# Side-chain preferences of a minibinder for transglycosylase SLT domain-containing protein 7

The target is transglycosylase SLT domain-containing protein 7.

Target sequence: MNLRNTLGALSLLGAISLPASVLATPESGAPSAPVNSLKNIELPKRIPANCLDNAANRYKVPAMALLAILKTESGGRTGIVATNKNGSKDIGPAQLNTNSWAKYMVEKHNIPISSLRDNMCQALMAQAYALRWEWNTCITKRKKTDIWCAIAYYHSPTPKFQRIYVEKVWKHYNEIIRKGKF

Starting binder sequence: DKEFEKIIKDVKEYKKYSKKLSKLSPKSKKYKKLFKKREKVLIRIFQTALKIAEKYEVDFVDLTMDLQFILTTDKNEKQLKELLKNVKEAFEN

Computed backbone of the complex, before any changes:
Amino acid sequence: MNLRNTLGALSLLGAISLPASVLATPESGAPSAPVNSLKNIELPKRIPANCLDNAANRYKVPAMALLAILKTESGGRTGIVATNKNGSKDIGPAQLNTNSWAKYMVEKHNIPISSLRDNMCQALMAQAYALRWEWNTCITKRKKTDIWCAIAYYHSPTPKFQRIYVEKVWKHYNEIIRKGKF
Amino acid sequence: DKEFEKIIKDVKEYKKYSKKLSKLSPKSKKYKKLFKKREKVLIRIFQTALKIAEKYEVDFVDLTMDLQFILTTDKNEKQLKELLKNVKEAFEN
Repeated sequence: MNLRNTLGALSLLGAISLPASVLATPESGAPSAPVNSLKNIELPKRIPANCLDNAANRYKVPAMALLAILKTESGGRTGIVATNKNGSKDIGPAQLNTNSWAKYMVEKHNIPISSLRDNMCQALMAQAYALRWEWNTCITKRKKTDIWCAIAYYHSPTPKFQRIYVEKVWKHYNEIIRKGKF
Repeated sequence: DKEFEKIIKDVKEYKKYSKKLSKLSPKSKKYKKLFKKREKVLIRIFQTALKIAEKYEVDFVDLTMDLQFILTTDKNEKQLKELLKNVKEAFEN
């Protein structure tokens, strides 16, 4: 059973015991959920719409959630690395941490750090995986089916930092919708 | 397999609620009530999927994506049983 022509593209990501929504519920279960459609949203060339749609479809996360997180994390910039006080690094447009999601992608999916840093399409796929994992954990451990739980935990387990982050993502989401562009 | 039997039963229950919901206005009180019941079934499905993923050493995210496909389409118990059979066979080989 396959969800599309994702086998070839996802064989590198799905090769493991690694390693998804209440998506079937956008009409009622999560009234504040970001919309699933990029319709009428202008994207810069550095953010290919097909890569964003592919990642959203593969892991059943809202495309606009990925986009709003991407804007919050990096403004959609590739090649960036931020160093944390503990020596870990936040890698690329998705700002995946070398002690958590970036390490996971290297070890479990054989995705090079350089790809997470420099390749927007790879970074978006890894971002969507991480967001889906957090969403599944919200469902199983916290019995919360709304995506904002997943978005909060994507950033931090600490409630204070979660609230700050969710507010930033919500503002970026609404700004993108209002302007019709990233 | 105990988890297989449980997830098969719960997927069937989820689809039963989905069929009822498709005939109701999302604004209605009845829709909101049934939606919450289906949400509880979904939580159980994902909790069982986590146990299956751990027991058979399959990727939890990938397993839940296959389950979501089954849940959101007209695929039925046959396709679910085939998925579970493949999970077990891959582990045993």

All structures and outcomes described here are computed predictions, and none has been tested by experiment.

## The start of helix 3 and the preceding loop

The first trial introduces Val61Tyr into helix 3 of the starting binder, and this variant is predicted to bind worse. Valine nestles among the target's Tyr59, Tyr129, Arg132 and Trp133, whereas the tyrosine variant docks differently, its new ring meeting only Trp133. The site is probably too confined for so large a side chain. The starting design remains the running best.

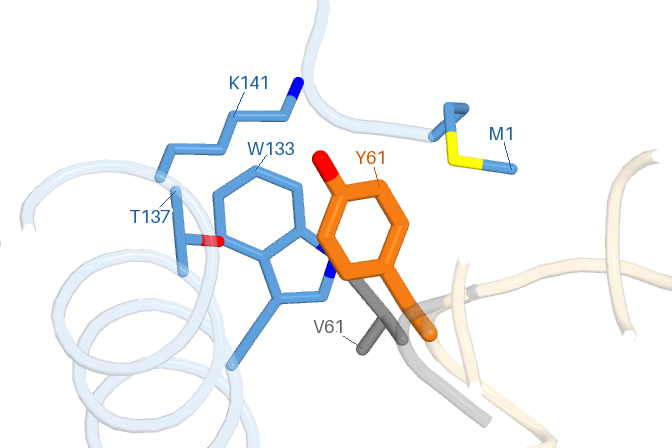
Val61Tyr near target Trp133, Thr137 and Lys141, with the old binder laid onto the new pose, the old side chain gray, the new one orange and target residues blue. In every panel, a dashed line is a polar contact in that particular model; a bond that most other predictions lack is treated as absent in the text.

Together, Val58Lys in the binder's loop and Val61Ala make predicted binding much weaker. Val58 has no stable contact with the target, while Val61 occupies the largely aromatic site just described, and the variant cannot be placed reliably. Alanine may underfill that site, although the lysine could also be responsible. Neither mutation is kept.

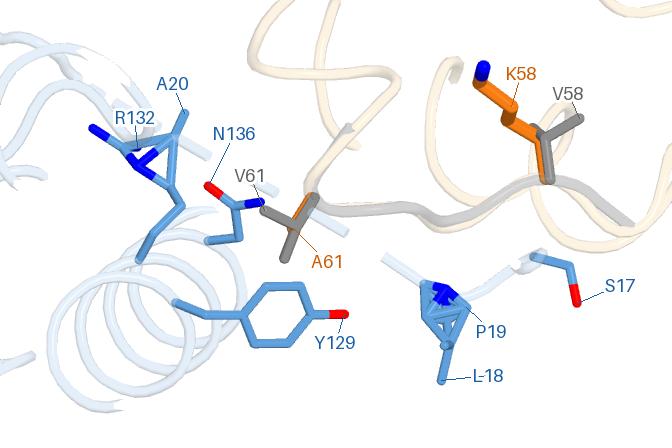
Val58Lys and Val61Ala, laid onto the earlier pose, near target Leu18, Tyr129, Arg132 and Asn136.

The verdict on Phe60Asp, in helix 3, is a large destabilization of the modelled complex. Phenylalanine lies against target Asn136, but with aspartate no dependable binding mode emerges. Exchanging a broad nonpolar ring for a short, charged group plausibly costs packing that this design needs, and Phe60 stays.

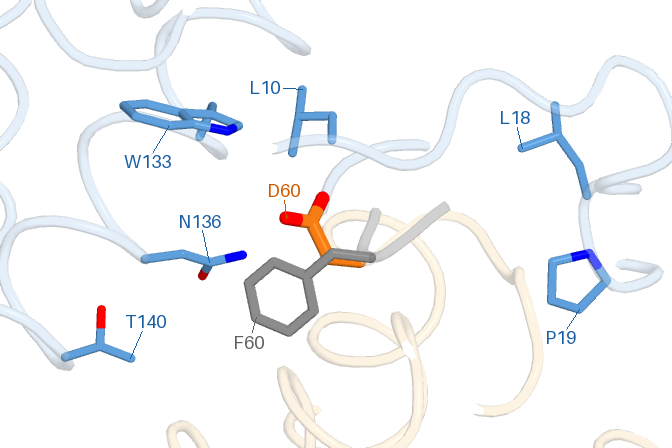
Phe60Asp with target Trp133, Asn136 and Thr140.

## Helix 2 and position 60

For the variant combining Phe46Asn in helix 2 with Glu57Leu in the loop, predicted binding is worse. Phe46 covers target Asn136 and Ile139, and Glu57 has no lasting partner on the target. The variant's placement is uncertain. Loss of nonpolar surface at position 46 is a reasonable explanation, but the mutations are not tested apart, and both are dropped.

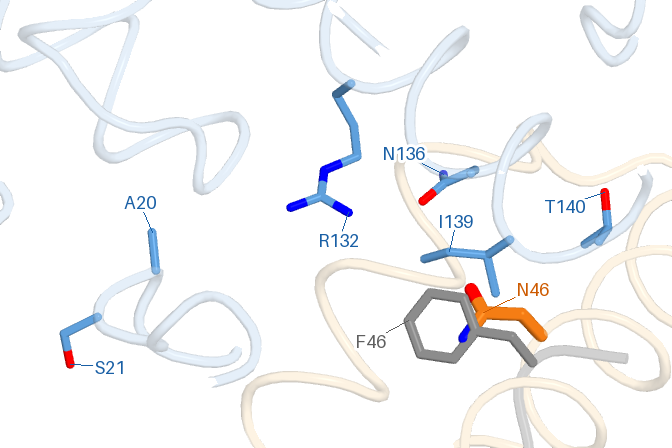
Phe46Asn with target Arg132, Asn136, Ile139 and Thr140.

Phe60Val makes computed binding far weaker and is set aside. In place of a ring resting on target Asn136, there is no well-defined complex to inspect. Since valine is also nonpolar, hydrophobicity alone appears insufficient here in the starting design, which may depend on the reach or shape of phenylalanine.

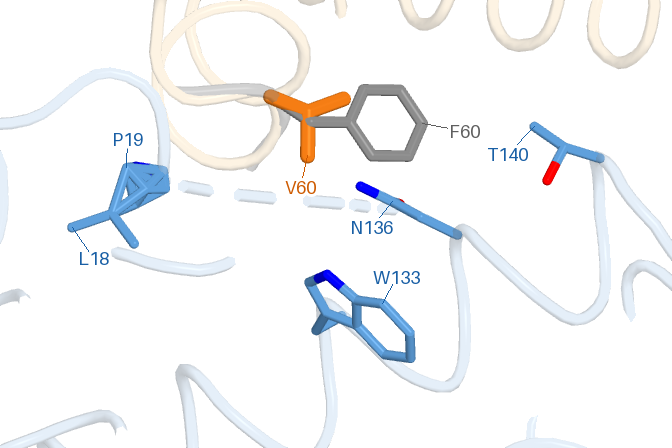
Phe60Val, laid onto the earlier pose, near target Trp133, Asn136 and Thr140.

Leu42Gln, in helix 2, is judged strongly destabilizing for predicted binding. Leu42 makes no consistent target contact in the starting design, and the variant has no reliable docking position, so contacts do not explain the loss. The starting design is still the running best.

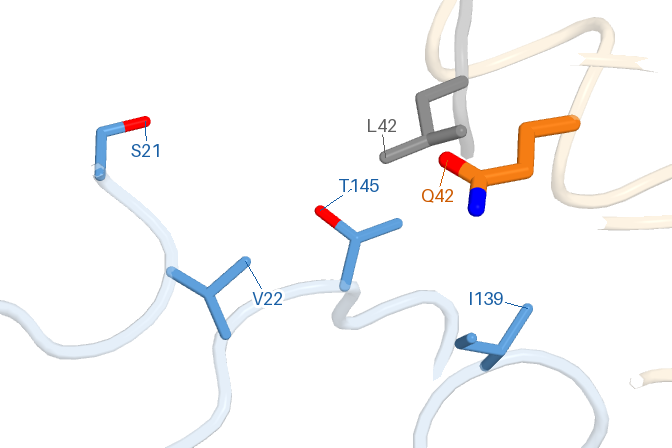
Leu42Gln with target Ser21, Val22, Ile139 and Thr145.

With Arg38Gly and Phe46Tyr, both in helix 2, the design is predicted to bind far better, and it adopts a different pose. Position 38 has no steady partner before or after, and Tyr46 lies against target Asn136 and Ile139 as phenylalanine does. Tyrosine adds a hydroxyl capable of hydrogen bonding, while glycine removes a long cationic side chain. Either could favor the new arrangement, so neither can be credited alone. The double mutant becomes the running best.

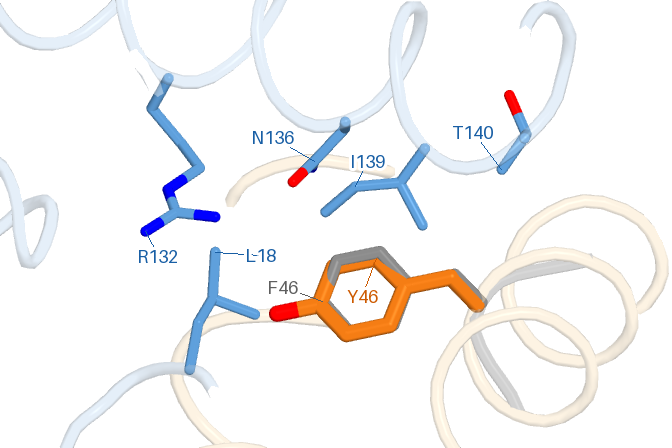
Phe46Tyr near target Arg132, Asn136 and Ile139, with the old binder laid onto the new pose.

## The loop and its flanking helices

The loop mutation Asp59Leu registers as destabilizing for modelled binding and is not kept. Aspartate sits against target Tyr129 and hydrogen-bonds to both it and Tyr104. Leucine, whose side chain cannot form such bonds, only grazes these tyrosines and target Lys108 and His109. The binder also shifts, separating its Ile43 from target Ile139. A hydrogen-bond acceptor seems to suit this spot.

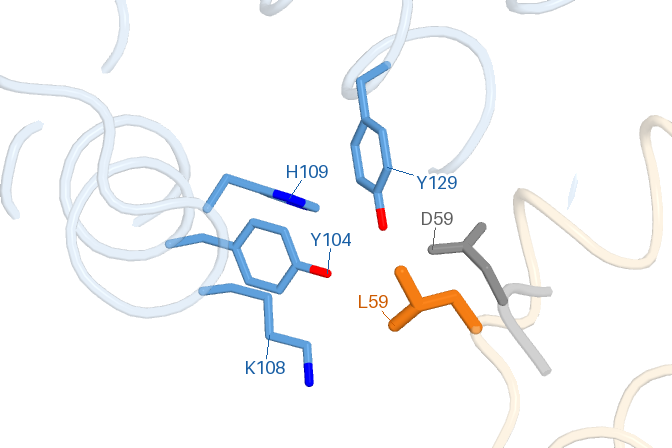
Asp59Leu with target Tyr104, Lys108, His109 and Tyr129.

Phe60Gln weakens predicted binding. The ring's packing against target Asn136 and Thr140 gives way to a hydrogen bond with Asn136 and contact with Trp133. As the pose adjusts, binder Leu50 reaches target Thr140 and binder Asp62 forms a salt bridge with target Arg58. These gains apparently fail to compensate for the ring in this background, and the running best is unchanged.

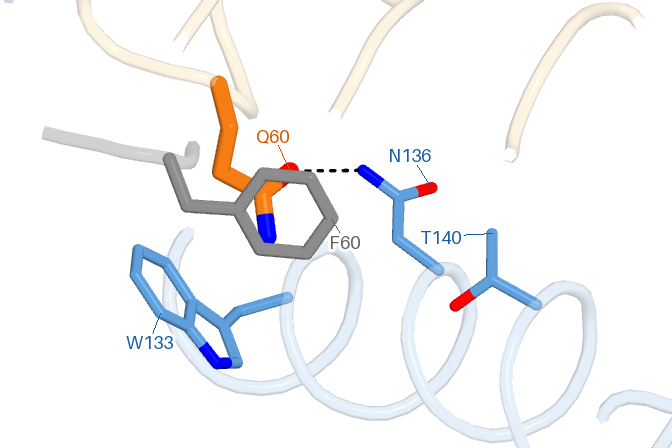
Phe60Gln with target Trp133, Asn136 and Thr140.

The Glu39Thr variant, altered in helix 2, is expected to bind far worse. Glutamate lies along target Thr145 and hydrogen-bonds to it, while the shorter threonine hardly reaches it. In the shifted complex, binder Ile43 loses target Ile139 and Thr145, and binder Phe60 loses target Thr140, although binder Asp62 pairs with target Arg58. Glu39 probably helps hold helix 2 in position, and it is retained.

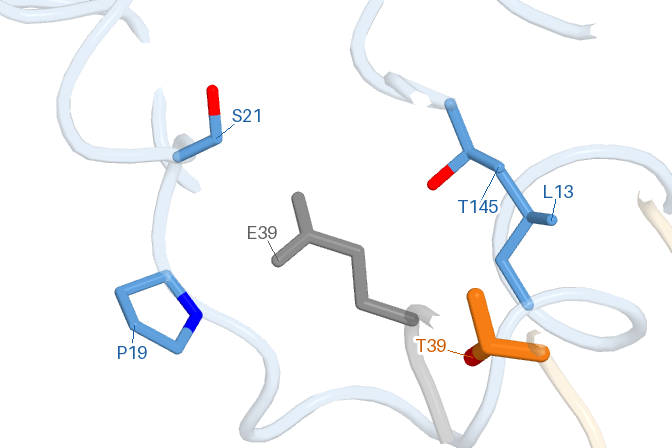
Glu39Thr with target Leu13, Pro19, Ser21 and Thr145.

## Further along helix 3

For Phe69Asp, the computed verdict is that binding is stabilized. Phenylalanine has no persistent target contact, whereas aspartate, with a shift in pose, forms a salt bridge to Lys60 in a target loop. The gain likely comes from replacing an unengaged nonpolar group with a complementary charge. This variant becomes the running best.

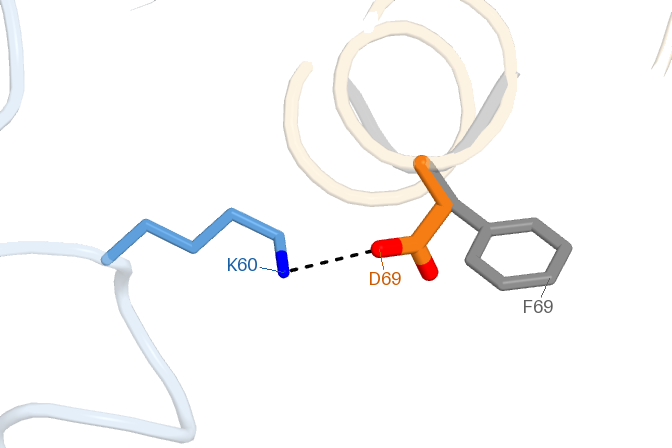
Phe69Asp and target Lys60, with the old binder laid onto the new pose.

Met65Ala makes predicted binding stronger and is carried forward. Methionine spans target Tyr59, Lys60 and Arg132, while alanine touches only Tyr59. The binder resettles so that its Asp69 lies closely against target Lys60, although its Asp59 gives up the hydrogen bond to target Tyr104. Removing bulk may let helix 3 seat more comfortably, even though position 65 itself touches less of the target.

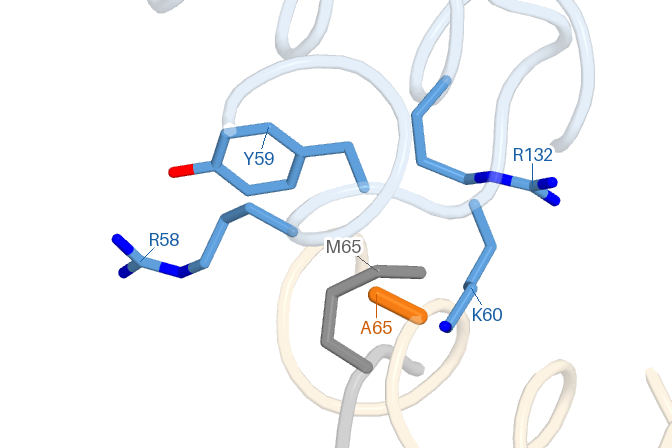
Met65Ala with target Arg58, Tyr59, Lys60 and Arg132.

## Across the faces of helices 2 and 3

The variant carrying Tyr46Val and Phe60Gln is predicted to bind about as well as the running best, which stays in place. Val46 preserves contact with target Asn136 and Ile139 but lacks the hydrogen bond that Tyr46 now makes to target Arg132. Gln60 trades packing against target Asn136 and Thr140 for a hydrogen bond to Asn136 and contact with Trp133. At target Thr140, binder Leu50 gains a contact while binder Gln47 loses its bond to the backbone. Given the earlier cost of Phe60Gln, either Val46 offsets it or this background is more tolerant.

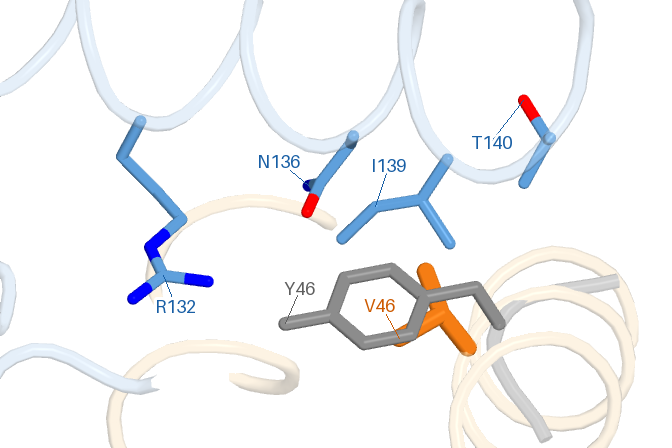
Tyr46Val with target Arg132, Asn136, Ile139 and Thr140.

Ala65Pro with Gln68Tyr, both in helix 3, makes little difference to modelled binding. Proline extends alanine's contact with target Tyr59 to Arg58 and Lys60, and tyrosine adds target Trp135 to glutamine's contact with Lys60. Binder Leu50 also meets target Thr140. However, binder Tyr46 disengages from target Arg132 and Asn136, and binder Asp69 loses its salt bridge. Gains and losses seem to cancel, and the pair is not adopted.

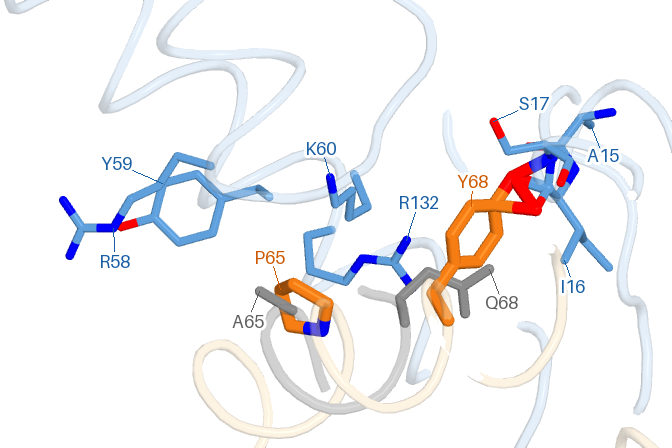
Ala65Pro and Gln68Tyr with target Ala15, Arg58, Tyr59, Lys60 and Arg132.

Gln68Glu is rated essentially neutral for predicted binding. Despite a shift in pose, glutamate leans on target Lys60 as glutamine does. No salt bridge appears between them, which may be why the added charge brings no clear benefit. The running best keeps Gln68.

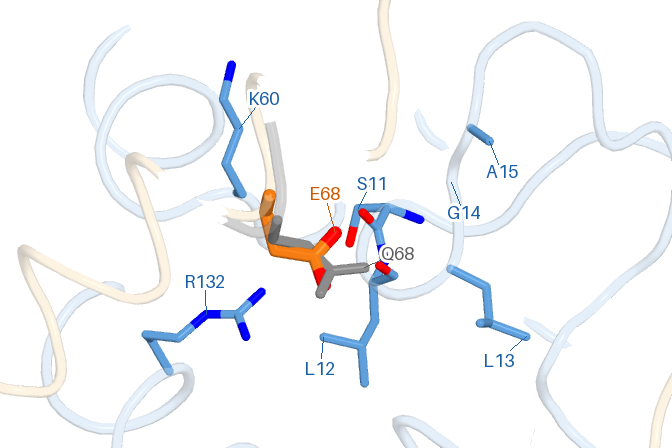
Gln68Glu with target Gly14, Ala15, Lys60 and Arg132.

For the Phe60Thr variant, computed binding is about the same, and the running best stands. Threonine only brushes target Trp133 and Asn136, where phenylalanine rests against Asn136 and Thr140, but the binder moves so that its Leu50 meets Thr140. The similarly sized valine is very costly in the starting design, suggesting that the intervening mutations have reduced dependence on the ring, though threonine's hydroxyl could also matter.

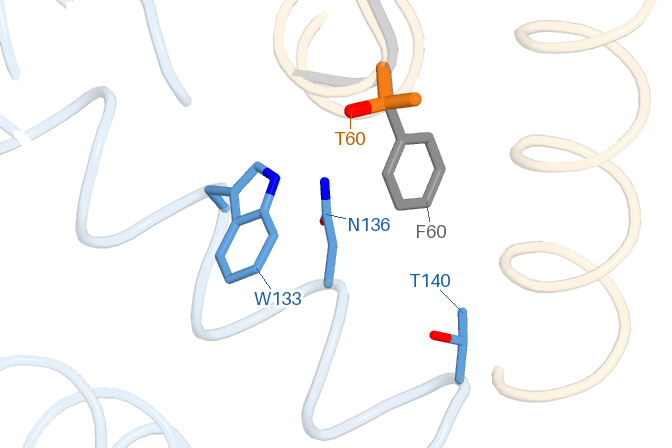
Phe60Thr with target Trp133, Asn136 and Thr140.

Phe35Ser and Leu42Thr, in helix 2, together leave predicted binding roughly unchanged. In the running best, Phe35 lies over target Ser17 and Leu18, and Leu42 against target Ile16 and Thr145. Ser35 merely skims target Ala9, Thr42 makes glancing contact with target Leu13, Ile139 and Thr145, and binder Phe60 slips away from target Thr140. Packing against the target's N-terminal loop may therefore contribute little. Neither mutation is carried forward.

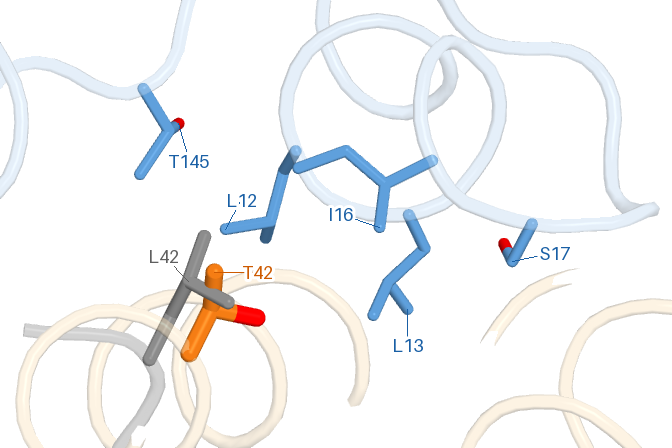
Leu42Thr with target Leu13, Ile16, Ser17 and Thr145.

The verdict on Phe35Leu combined with Ala65Asp is a large predicted destabilization, and both are discarded. Position 35 moves from target Ser17 and Leu18 to Val22. Asp65 exchanges alanine's contact with target Tyr59 for salt bridges to Arg58 and Lys60. Binder Asp59 regains its bond to target Tyr104, but binder Asp69 no longer nestles against target Lys60. Asp65 may be costly to strip of water or may compete with Asp69, although a role for Leu35 cannot be excluded.

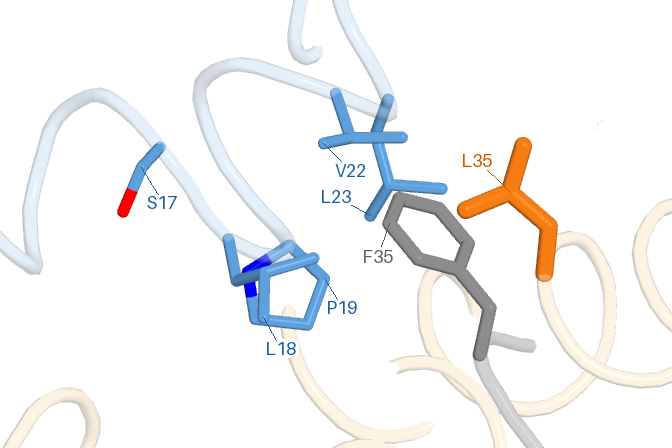
Phe35Leu with target Ser17, Leu18, Pro19 and Val22.

## The interface as a whole

The best design overall carries Arg38Gly, Phe46Tyr, Met65Ala and Phe69Asp. It is predicted to bind far better than the starting design, and its interface is modelled with confidence.

Final binder sequence: DKEFEKIIKDVKEYKKYSKKLSKLSPKSKKYKKLFKKGEKVLIRIYQTALKIAEKYEVDFVDLTADLQDILTTDKNEKQLKELLKNVKEAFEN

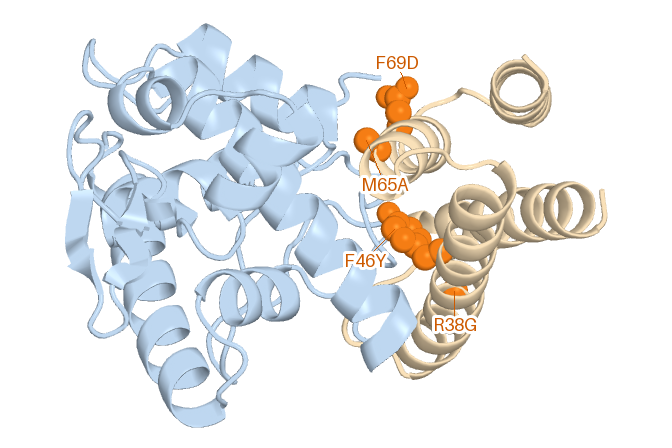
The final complex, with the target pale blue, the binder pale orange and the side chains that differ from the start as orange spheres.

On binder helix 3, the predictions favor a compact nonpolar residue, Val61, among target Tyr59, Tyr129, Arg132 and Trp133. They also favor a small, uncharged residue at position 65 against target Tyr59 and an aspartate at 69 opposite target Lys60. In the binder's loop, Asp59 supplies a hydrogen bond to target Tyr129.

On helix 2, they favor a long polar side chain, Glu39, that reaches target Thr145, and nonpolar surface at position 46 against target Asn136 and Ile139. Tyr46 paired with Gly38 gives the largest predicted gain, although valine at 46 is later tolerated alongside Gln60. Binder Ile43, Gln47 and Thr64 also engage this region of the target, but their preferences are untested.

The predictions argue against a bulky ring at binder position 61, leucine at 59, threonine at 39 and, less certainly, aspartate at 65, where new salt bridges accompany a much poorer design. Phe60 and Leu42 are the safer choices at their positions, since replacing either is very costly in the starting design, even though the final design tolerates smaller polar residues there.